Student: The site on this bacterial FMN-dependent NADPH-azoreductase mixes exposed aromatic and aliphatic side chains with arginines and acids. How does a 63-residue minibinder cover the greasy parts while accommodating the charges?

The target is: MIEIIAGTNRPASNTLKVAHLIESLYRKSNTTARILSLADLPAEIFSPSSYAVKPPAFEPFIERVLESDGLHVVVPEYNGSFPGVMKYFIDMLKFPESFQHRCVAFTGLAAGIWGAFRSVEQLQMIFGYRNAYIMPERVWIPRINDQWNEDESDFIDPSISRMLQKQVDLFARFVERQKNN

The starting binder is: YTYEELREIAEDMFRLLKAAEKSFGEDSFAYVVNRNLQYMQENLLWDEIETVEDIVDELFAAQ

The two are predicted to dock like this:
Amino acid sequence: MIEIIAGTNRPASNTLKVAHLIESLYRKSNTTARILSLADLPAEIFSPSSYAVKPPAFEPFIERVLESDGLHVVVPEYNGSFPGVMKYFIDMLKFPESFQHRCVAFTGLAAGIWGAFRSVEQLQMIFGYRNAYIMPERVWIPRINDQWNEDESDFIDPSISRMLQKQVDLFARFVERQKNN
Amino acid sequence: YTYEELREIAEDMFRLLKAAEKSFGEDSFAYVVNRNLQYMQENLLWDEIETVEDIVDELFAAQ
Repeated sequence: MIEIIAGTNRPASNTLKVAHLIESLYRKSNTTARILSLADLPAEIFSPSSYAVKPPAFEPFIERVLESDGLHVVVPEYNGSFPGVMKYFIDMLKFPESFQHRCVAFTGLAAGIWGAFRSVEQLQMIFGYRNAYIMPERVWIPRINDQWNEDESDFIDPSISRMLQKQVDLFARFVERQKNN
Repeated sequence: YTYEELREIAEDMFRLLKAAEKSFGEDSFAYVVNRNLQYMQENLLWDEIETVEDIVDELFAAQ
């Protein structure tokens, strides 16, 4: 099972739309995947009291991460970095079990030209610190607002879909190789 | 790399990105961005990559 992390809590986000496309690409490759949206996180994780006692409503998110064979993280760039909700999510997960030896892949997207390069680099440092197995093949989607077809079901630039499908296929293999070790 | 060498890299990259703005496929803007980011990760230090990004952003803003 691959968990596709939609890495923002912004409503109706491009991040979630890209996560849905990636989910469909896993389906085409006969790989079981599902979306874990950070927009669904319980508001209680943002309370200072959560440091002492984790909210019960967060437990299902912890379980999904722990049961996953890999995380496909989809992330935008806000103010030169990943959204703050992503750090809250990371900080509330169990360590080391959520990260250590867990396969991770990254897809960035942005309105600008760099496709959230900085967000992806910063997240790779966090996951690497926690001994995750980071697949090096990333995809950065620039100018995301200009990429959608009319009904927002796919990209007008077929090279983006090809890069994502290649990433999906490589990550499915990466996860399977790690399971067989 | 020196700043002048980084500026040459950024200027070359800007020319490639400008040329790709109306292309699709393997000449598309998105594809060229991904190739250039891969090149920078393989050949530049983190702070050098940030310098190249800043120069390219500057060049686009001056258009």

Tutor: Its second and third helices cover the target's Trp114, Phe117 and Trp140, while a loop meets the target's Asp157 and Ser159. All structures and binding changes here are computed, with nothing measured at the bench.

Student: Each edit goes into the binder and is compared with the best design so far. Is tryptophan 46 to threonine, in the third helix, worth pursuing?

Tutor: Yes, it is predicted to bind better, so it stays. Trp46 lies against the target's Phe117, Arg118 and Glu121, whereas threonine only grazes Glu121. The binder's Glu50 now reaches Arg118 and its Val33 meets Trp114, so removing the bulky ring may let neighbours settle closer.

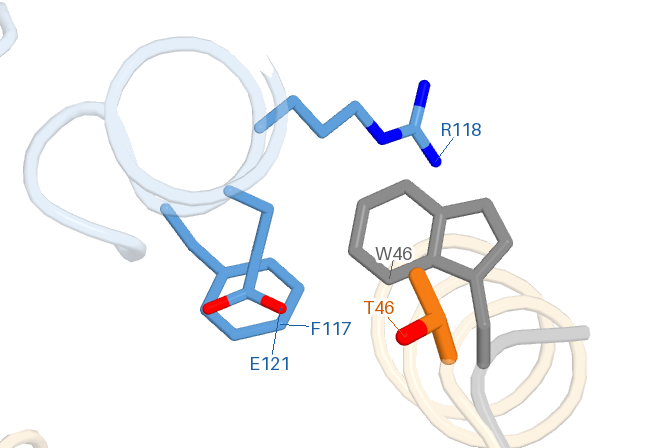
Tryptophan 46 to threonine, with the old side chain gray, the new one orange, and the target's Phe117, Arg118 and Glu121 blue. The close-ups each come from a single predicted structure, whose polar contacts are dashed; the text counts only contacts that most of the models share.

Student: With glutamate 53 to methionine, in the same helix, is the complex more or less stable?

Tutor: More stable, in the prediction, and this edit is kept too. Methionine gives up a salt bridge to the target's Arg118 but packs against it, Trp114 and Phe117. The binder's Glu50 takes over the bridge. A nonpolar chain probably suits those rings better than a carboxylate.

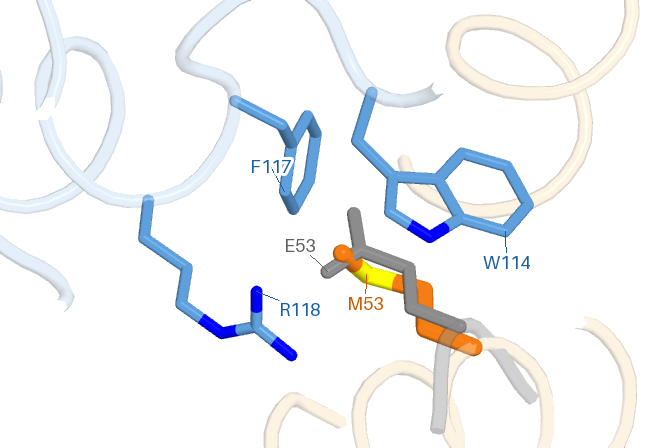
Glutamate 53 to methionine beside the target's Trp114, Phe117 and Arg118.

Student: Which way does binding move with glutamate 26 to aspartate, in the loop?

Tutor: Predicted binding stays flat, so Glu26 remains. Aspartate turns a glancing contact with the target's Arg162 into a salt bridge, but pairing charges at an exposed edge may earn little.

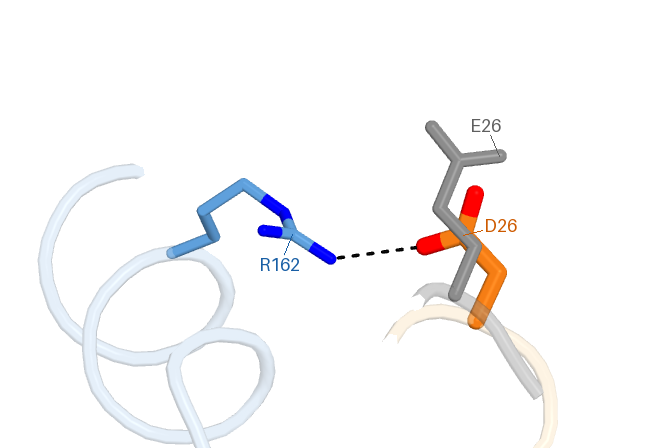
Glutamate 26 to aspartate near the target's Arg162.

Student: Is leucine 37 to tyrosine, in the second helix, worth pursuing?

Tutor: No, it is predicted to bind far worse and is dropped. Leucine nestles among the target's Trp114, Phe117 and Trp140. Tyrosine gains a hydrogen bond to Glu121 but loses Trp114, suggesting that this aromatic cluster prefers a compact nonpolar partner.

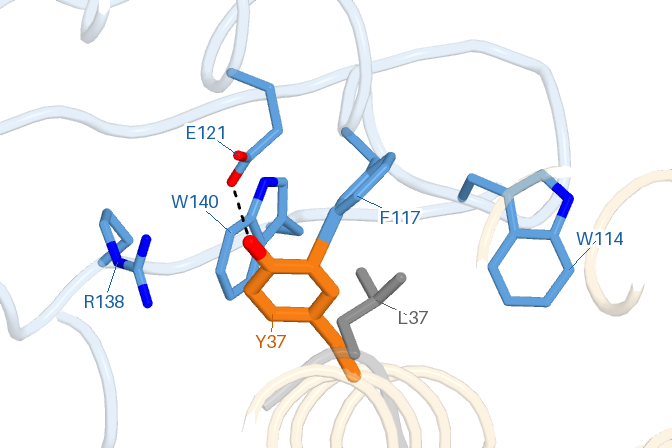
Leucine 37 to tyrosine among the target's Trp114, Phe117, Glu121 and Trp140.

Student: Would asparagine 34 to phenylalanine, a turn earlier, make the complex more or less stable?

Tutor: Much less stable, as modelled, so Asn34 stays. It hydrogen-bonds to the backbone of the target's Trp140 and packs against Met163. Phenylalanine touches Trp114, Trp140 and Pro142 but cannot make that bond, probably leaving a polar backbone group covered and unpartnered.

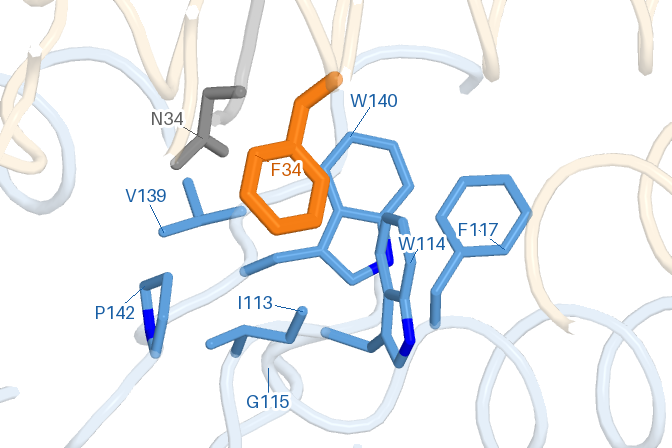
Asparagine 34 to phenylalanine near the target's Trp114, Trp140 and Pro142.

Student: Where does binding go with alanine 30 to leucine in the second helix, plus glutamate 50 to aspartate and valine 56 to tyrosine in the third?

Tutor: Sharply downward in the prediction, and none is kept. On the target, Leu30 adds Met163, Tyr56 adds Ile113, and Asp50 still bridges to Arg118. However, the binder's Ser28 loses its hydrogen bond to Asp157, and its Phe60 leaves Ile113. The larger side chains may prop the surfaces apart, though no single edit can be blamed.

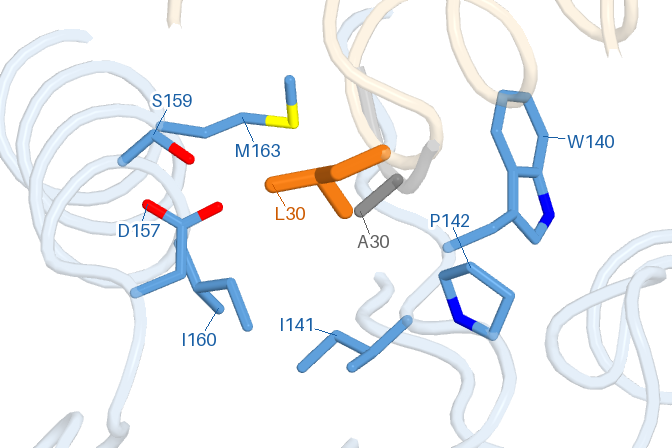
Alanine 30 to leucine near the target's Pro142, Ile160 and Met163.

Student: Are leucine 17 to methionine in the first helix, with glutamine 38 to tyrosine and glutamine 41 to glutamate in the second, worth pursuing?

Tutor: Yes, predicted binding improves, and all three carry forward. Met17 packs on the target's Ile113 and Trp114, which leucine hardly reaches. Tyr38 turns a faint contact with Trp140 into packing and hydrogen-bonds to the Arg138 backbone. Glu41 trades hydrogen bonds to Glu121 and Arg138 for a salt bridge with Arg138, although it sits near Glu121's like charge. Their separate contributions are unknown.

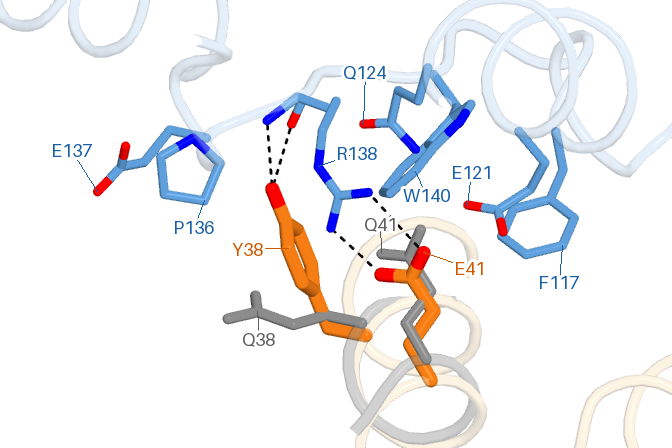
Glutamine 41 to glutamate and glutamine 38 to tyrosine near the target's Glu121, Arg138 and Trp140.

Student: Does tyrosine 31 to glutamate, in the second helix, make the complex more or less stable?

Tutor: Computed stability is about equal, so Tyr31 stays. Glutamate rests against the target's Ser159 and Met163, which tyrosine only brushes, apparently to little benefit.

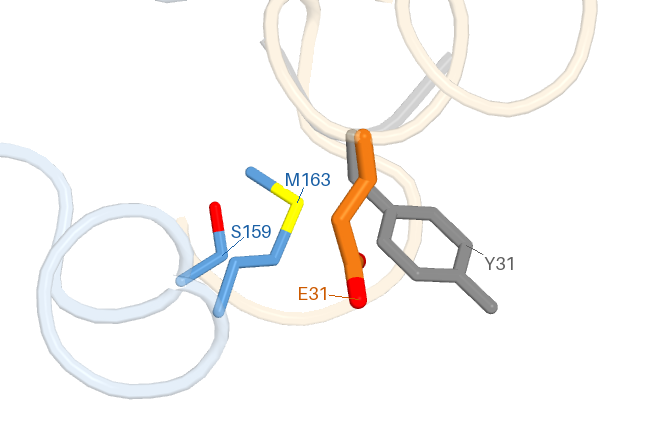
Tyrosine 31 to glutamate beside the target's Ser159 and Met163.

Student: Which way does binding move with glutamate 50 to tyrosine?

Tutor: Nowhere, by the prediction, so Glu50 remains. Packing on the target's Phe117 and Arg118 replaces the salt bridge to Arg118, perhaps an even trade.

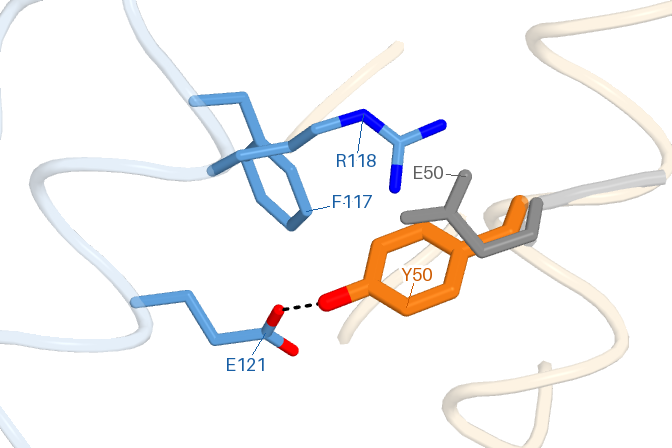
Glutamate 50 to tyrosine near the target's Phe117, Arg118 and Glu121.

Student: Is phenylalanine 24 to glutamate, in the loop, worth pursuing?

Tutor: Not for binding, which is predicted to be unchanged. Phe24 stays, but its packing on the target's Ile156 and Asp157 seems dispensable, since glutamate makes no lasting contact.

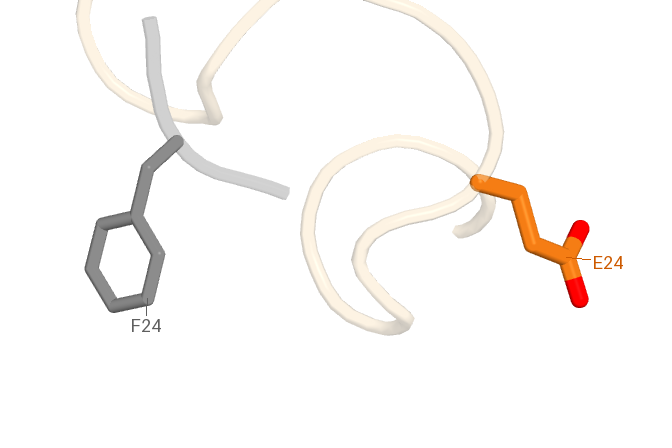
Phenylalanine 24 to glutamate, with the old binder laid onto the new pose and no target residue close enough to draw.

Student: What happens to stability with valine 33 to serine, asparagine 34 to leucine and tyrosine 38 to tryptophan, all in the second helix?

Tutor: Predicted stability falls steeply, and the variant is discarded. It has no reliable placement, so its contacts cannot be read. The original residues pack on the target's Trp114, Pro142 and Trp140 and bond to its backbone. Losing the binder's Asn34 is again a suspect, but is not isolated here.

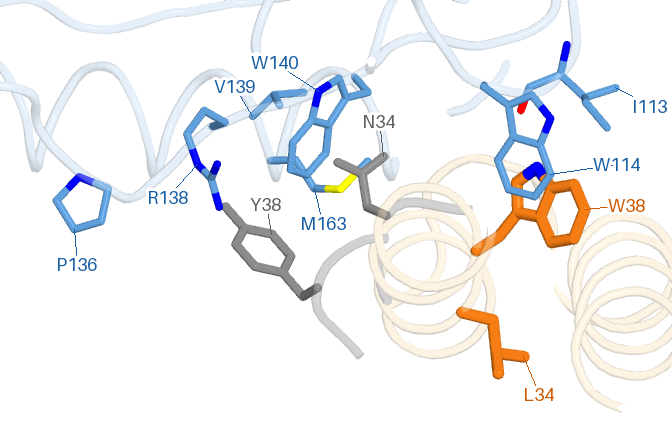
Tyrosine 38 to tryptophan and asparagine 34 to leucine, laid onto the earlier design's pose near the target's Arg138, Trp140 and Met163.

Student: Where does binding go with glycine 25 to isoleucine, in the loop?

Tutor: It holds level in the model, so Gly25 remains. A backbone hydrogen bond to the target's Asp157 gives way to one with Arg162, suggesting an adaptable loop.

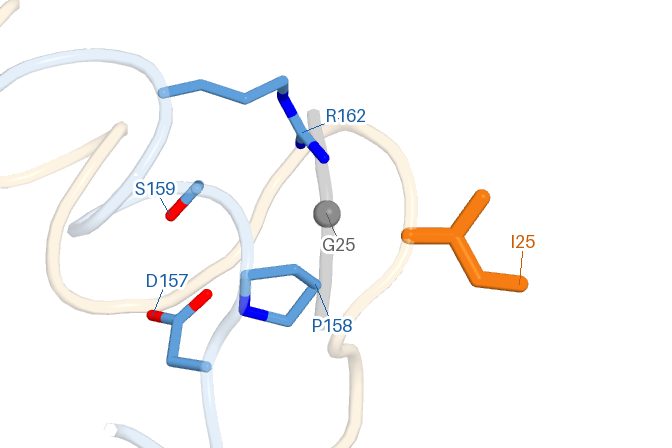
Glycine 25 to isoleucine near the target's Asp157, Ser159 and Arg162.

Student: Is it worth combining tyrosine 31 to glutamate, glutamate 50 to tyrosine and, in the second helix, tyrosine 39 to tryptophan?

Tutor: Not for predicted binding, which is unchanged, so none is adopted. Glu31 forms a salt bridge with the target's Arg162, while Tyr50 exchanges its bridge for packing on Arg118 and a hydrogen bond to Glu121. Neither residue at binder position 39 holds a contact.

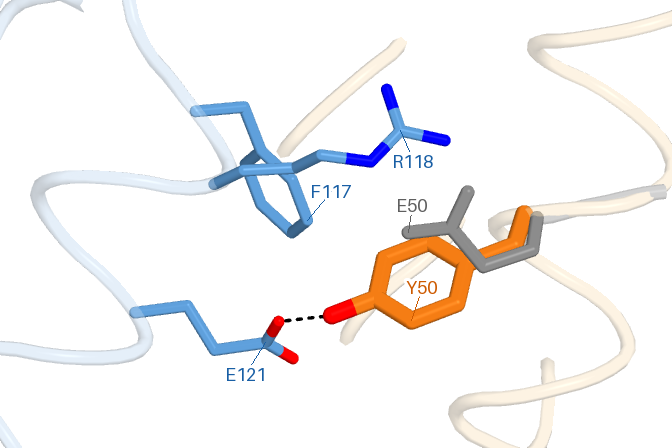
Glutamate 50 to tyrosine beside the target's Phe117, Arg118 and Glu121.

Student: Is the complex more or less stable with tyrosine 31 to glutamate, arginine 35 to glutamate and tyrosine 38 to arginine, along the second helix?

Tutor: About equally stable, as computed, so these are left out. Glu31 again pairs with the target's Arg162, and binder position 35 stays clear of the target. Arg38 reproduces tyrosine's packing on Trp140 and bond to the Arg138 backbone, so a ring may be unnecessary there.

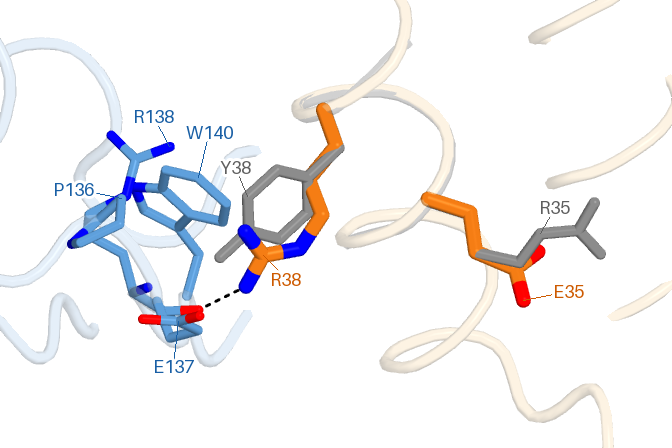
Tyrosine 38 to arginine and arginine 35 to glutamate, with the target's Arg138 and Trp140.

Student: Which way does binding move with lysine 18 to valine in the first helix, plus tyrosine 31 to glutamate and glutamate 50 to tyrosine?

Tutor: The prediction stays flat, and nothing is kept. Binder position 18 makes no lasting contact either way. Glu31 packs on the target's Ser159 and Met163, and Tyr50 meets Arg118 and Glu121, again apparently an even exchange.

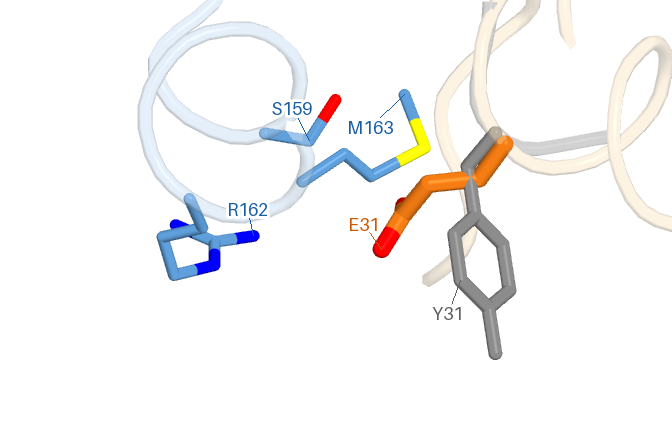
Tyrosine 31 to glutamate near the target's Ser159, Arg162 and Met163.

Student: Is glutamate 4 to glycine, in the first helix, worth pursuing?

Tutor: Not for binding, where no change is predicted, probably because neither residue engages the target. Glu4 stays.

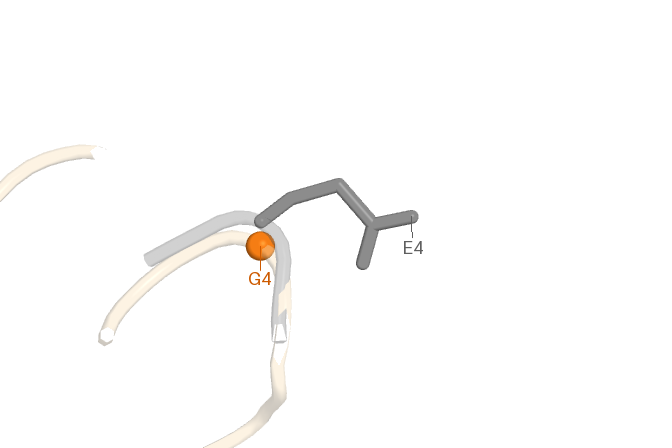
Glutamate 4 to glycine, with no target residue close enough to draw.

Student: Which design is best overall?

Tutor: The one carrying Met17, Tyr38, Glu41, Thr46 and Met53. It is predicted to bind far better than the start, with a confidently modelled interface.

Its sequence is: YTYEELREIAEDMFRLMKAAEKSFGEDSFAYVVNRNLYYMEENLLTDEIETVMDIVDELFAAQ

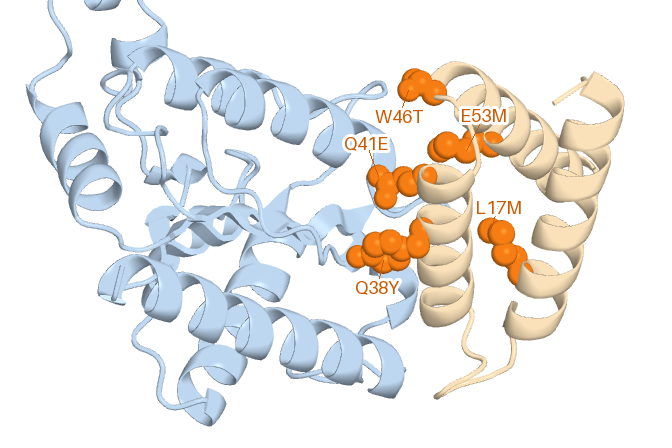
The final complex, with the target pale blue, the binder pale orange and side chains that differ from the start as orange spheres.

Student: So what does this target want from a binder?

Tutor: The predictions favor nonpolar cover for the target's Ile113, Trp114, Phe117 and Trp140, supplied by the binder's Leu37 and Met53 alongside Met17 and Val33. They favor Asn34 bonding to the target's backbone, and threonine over tryptophan at binder position 46. The binder's Glu41 and Glu50 pair with the target's Arg138 and Arg118, though tyrosine also serves at 50, and either tyrosine or arginine seems to suit 38.

They disfavor aromatic replacements at binder positions 34 and 37, and possibly extra bulk at 30 or 56. Added salt bridges to the target's Arg162, and the edits tried in the binder's loop, bring no predicted gain.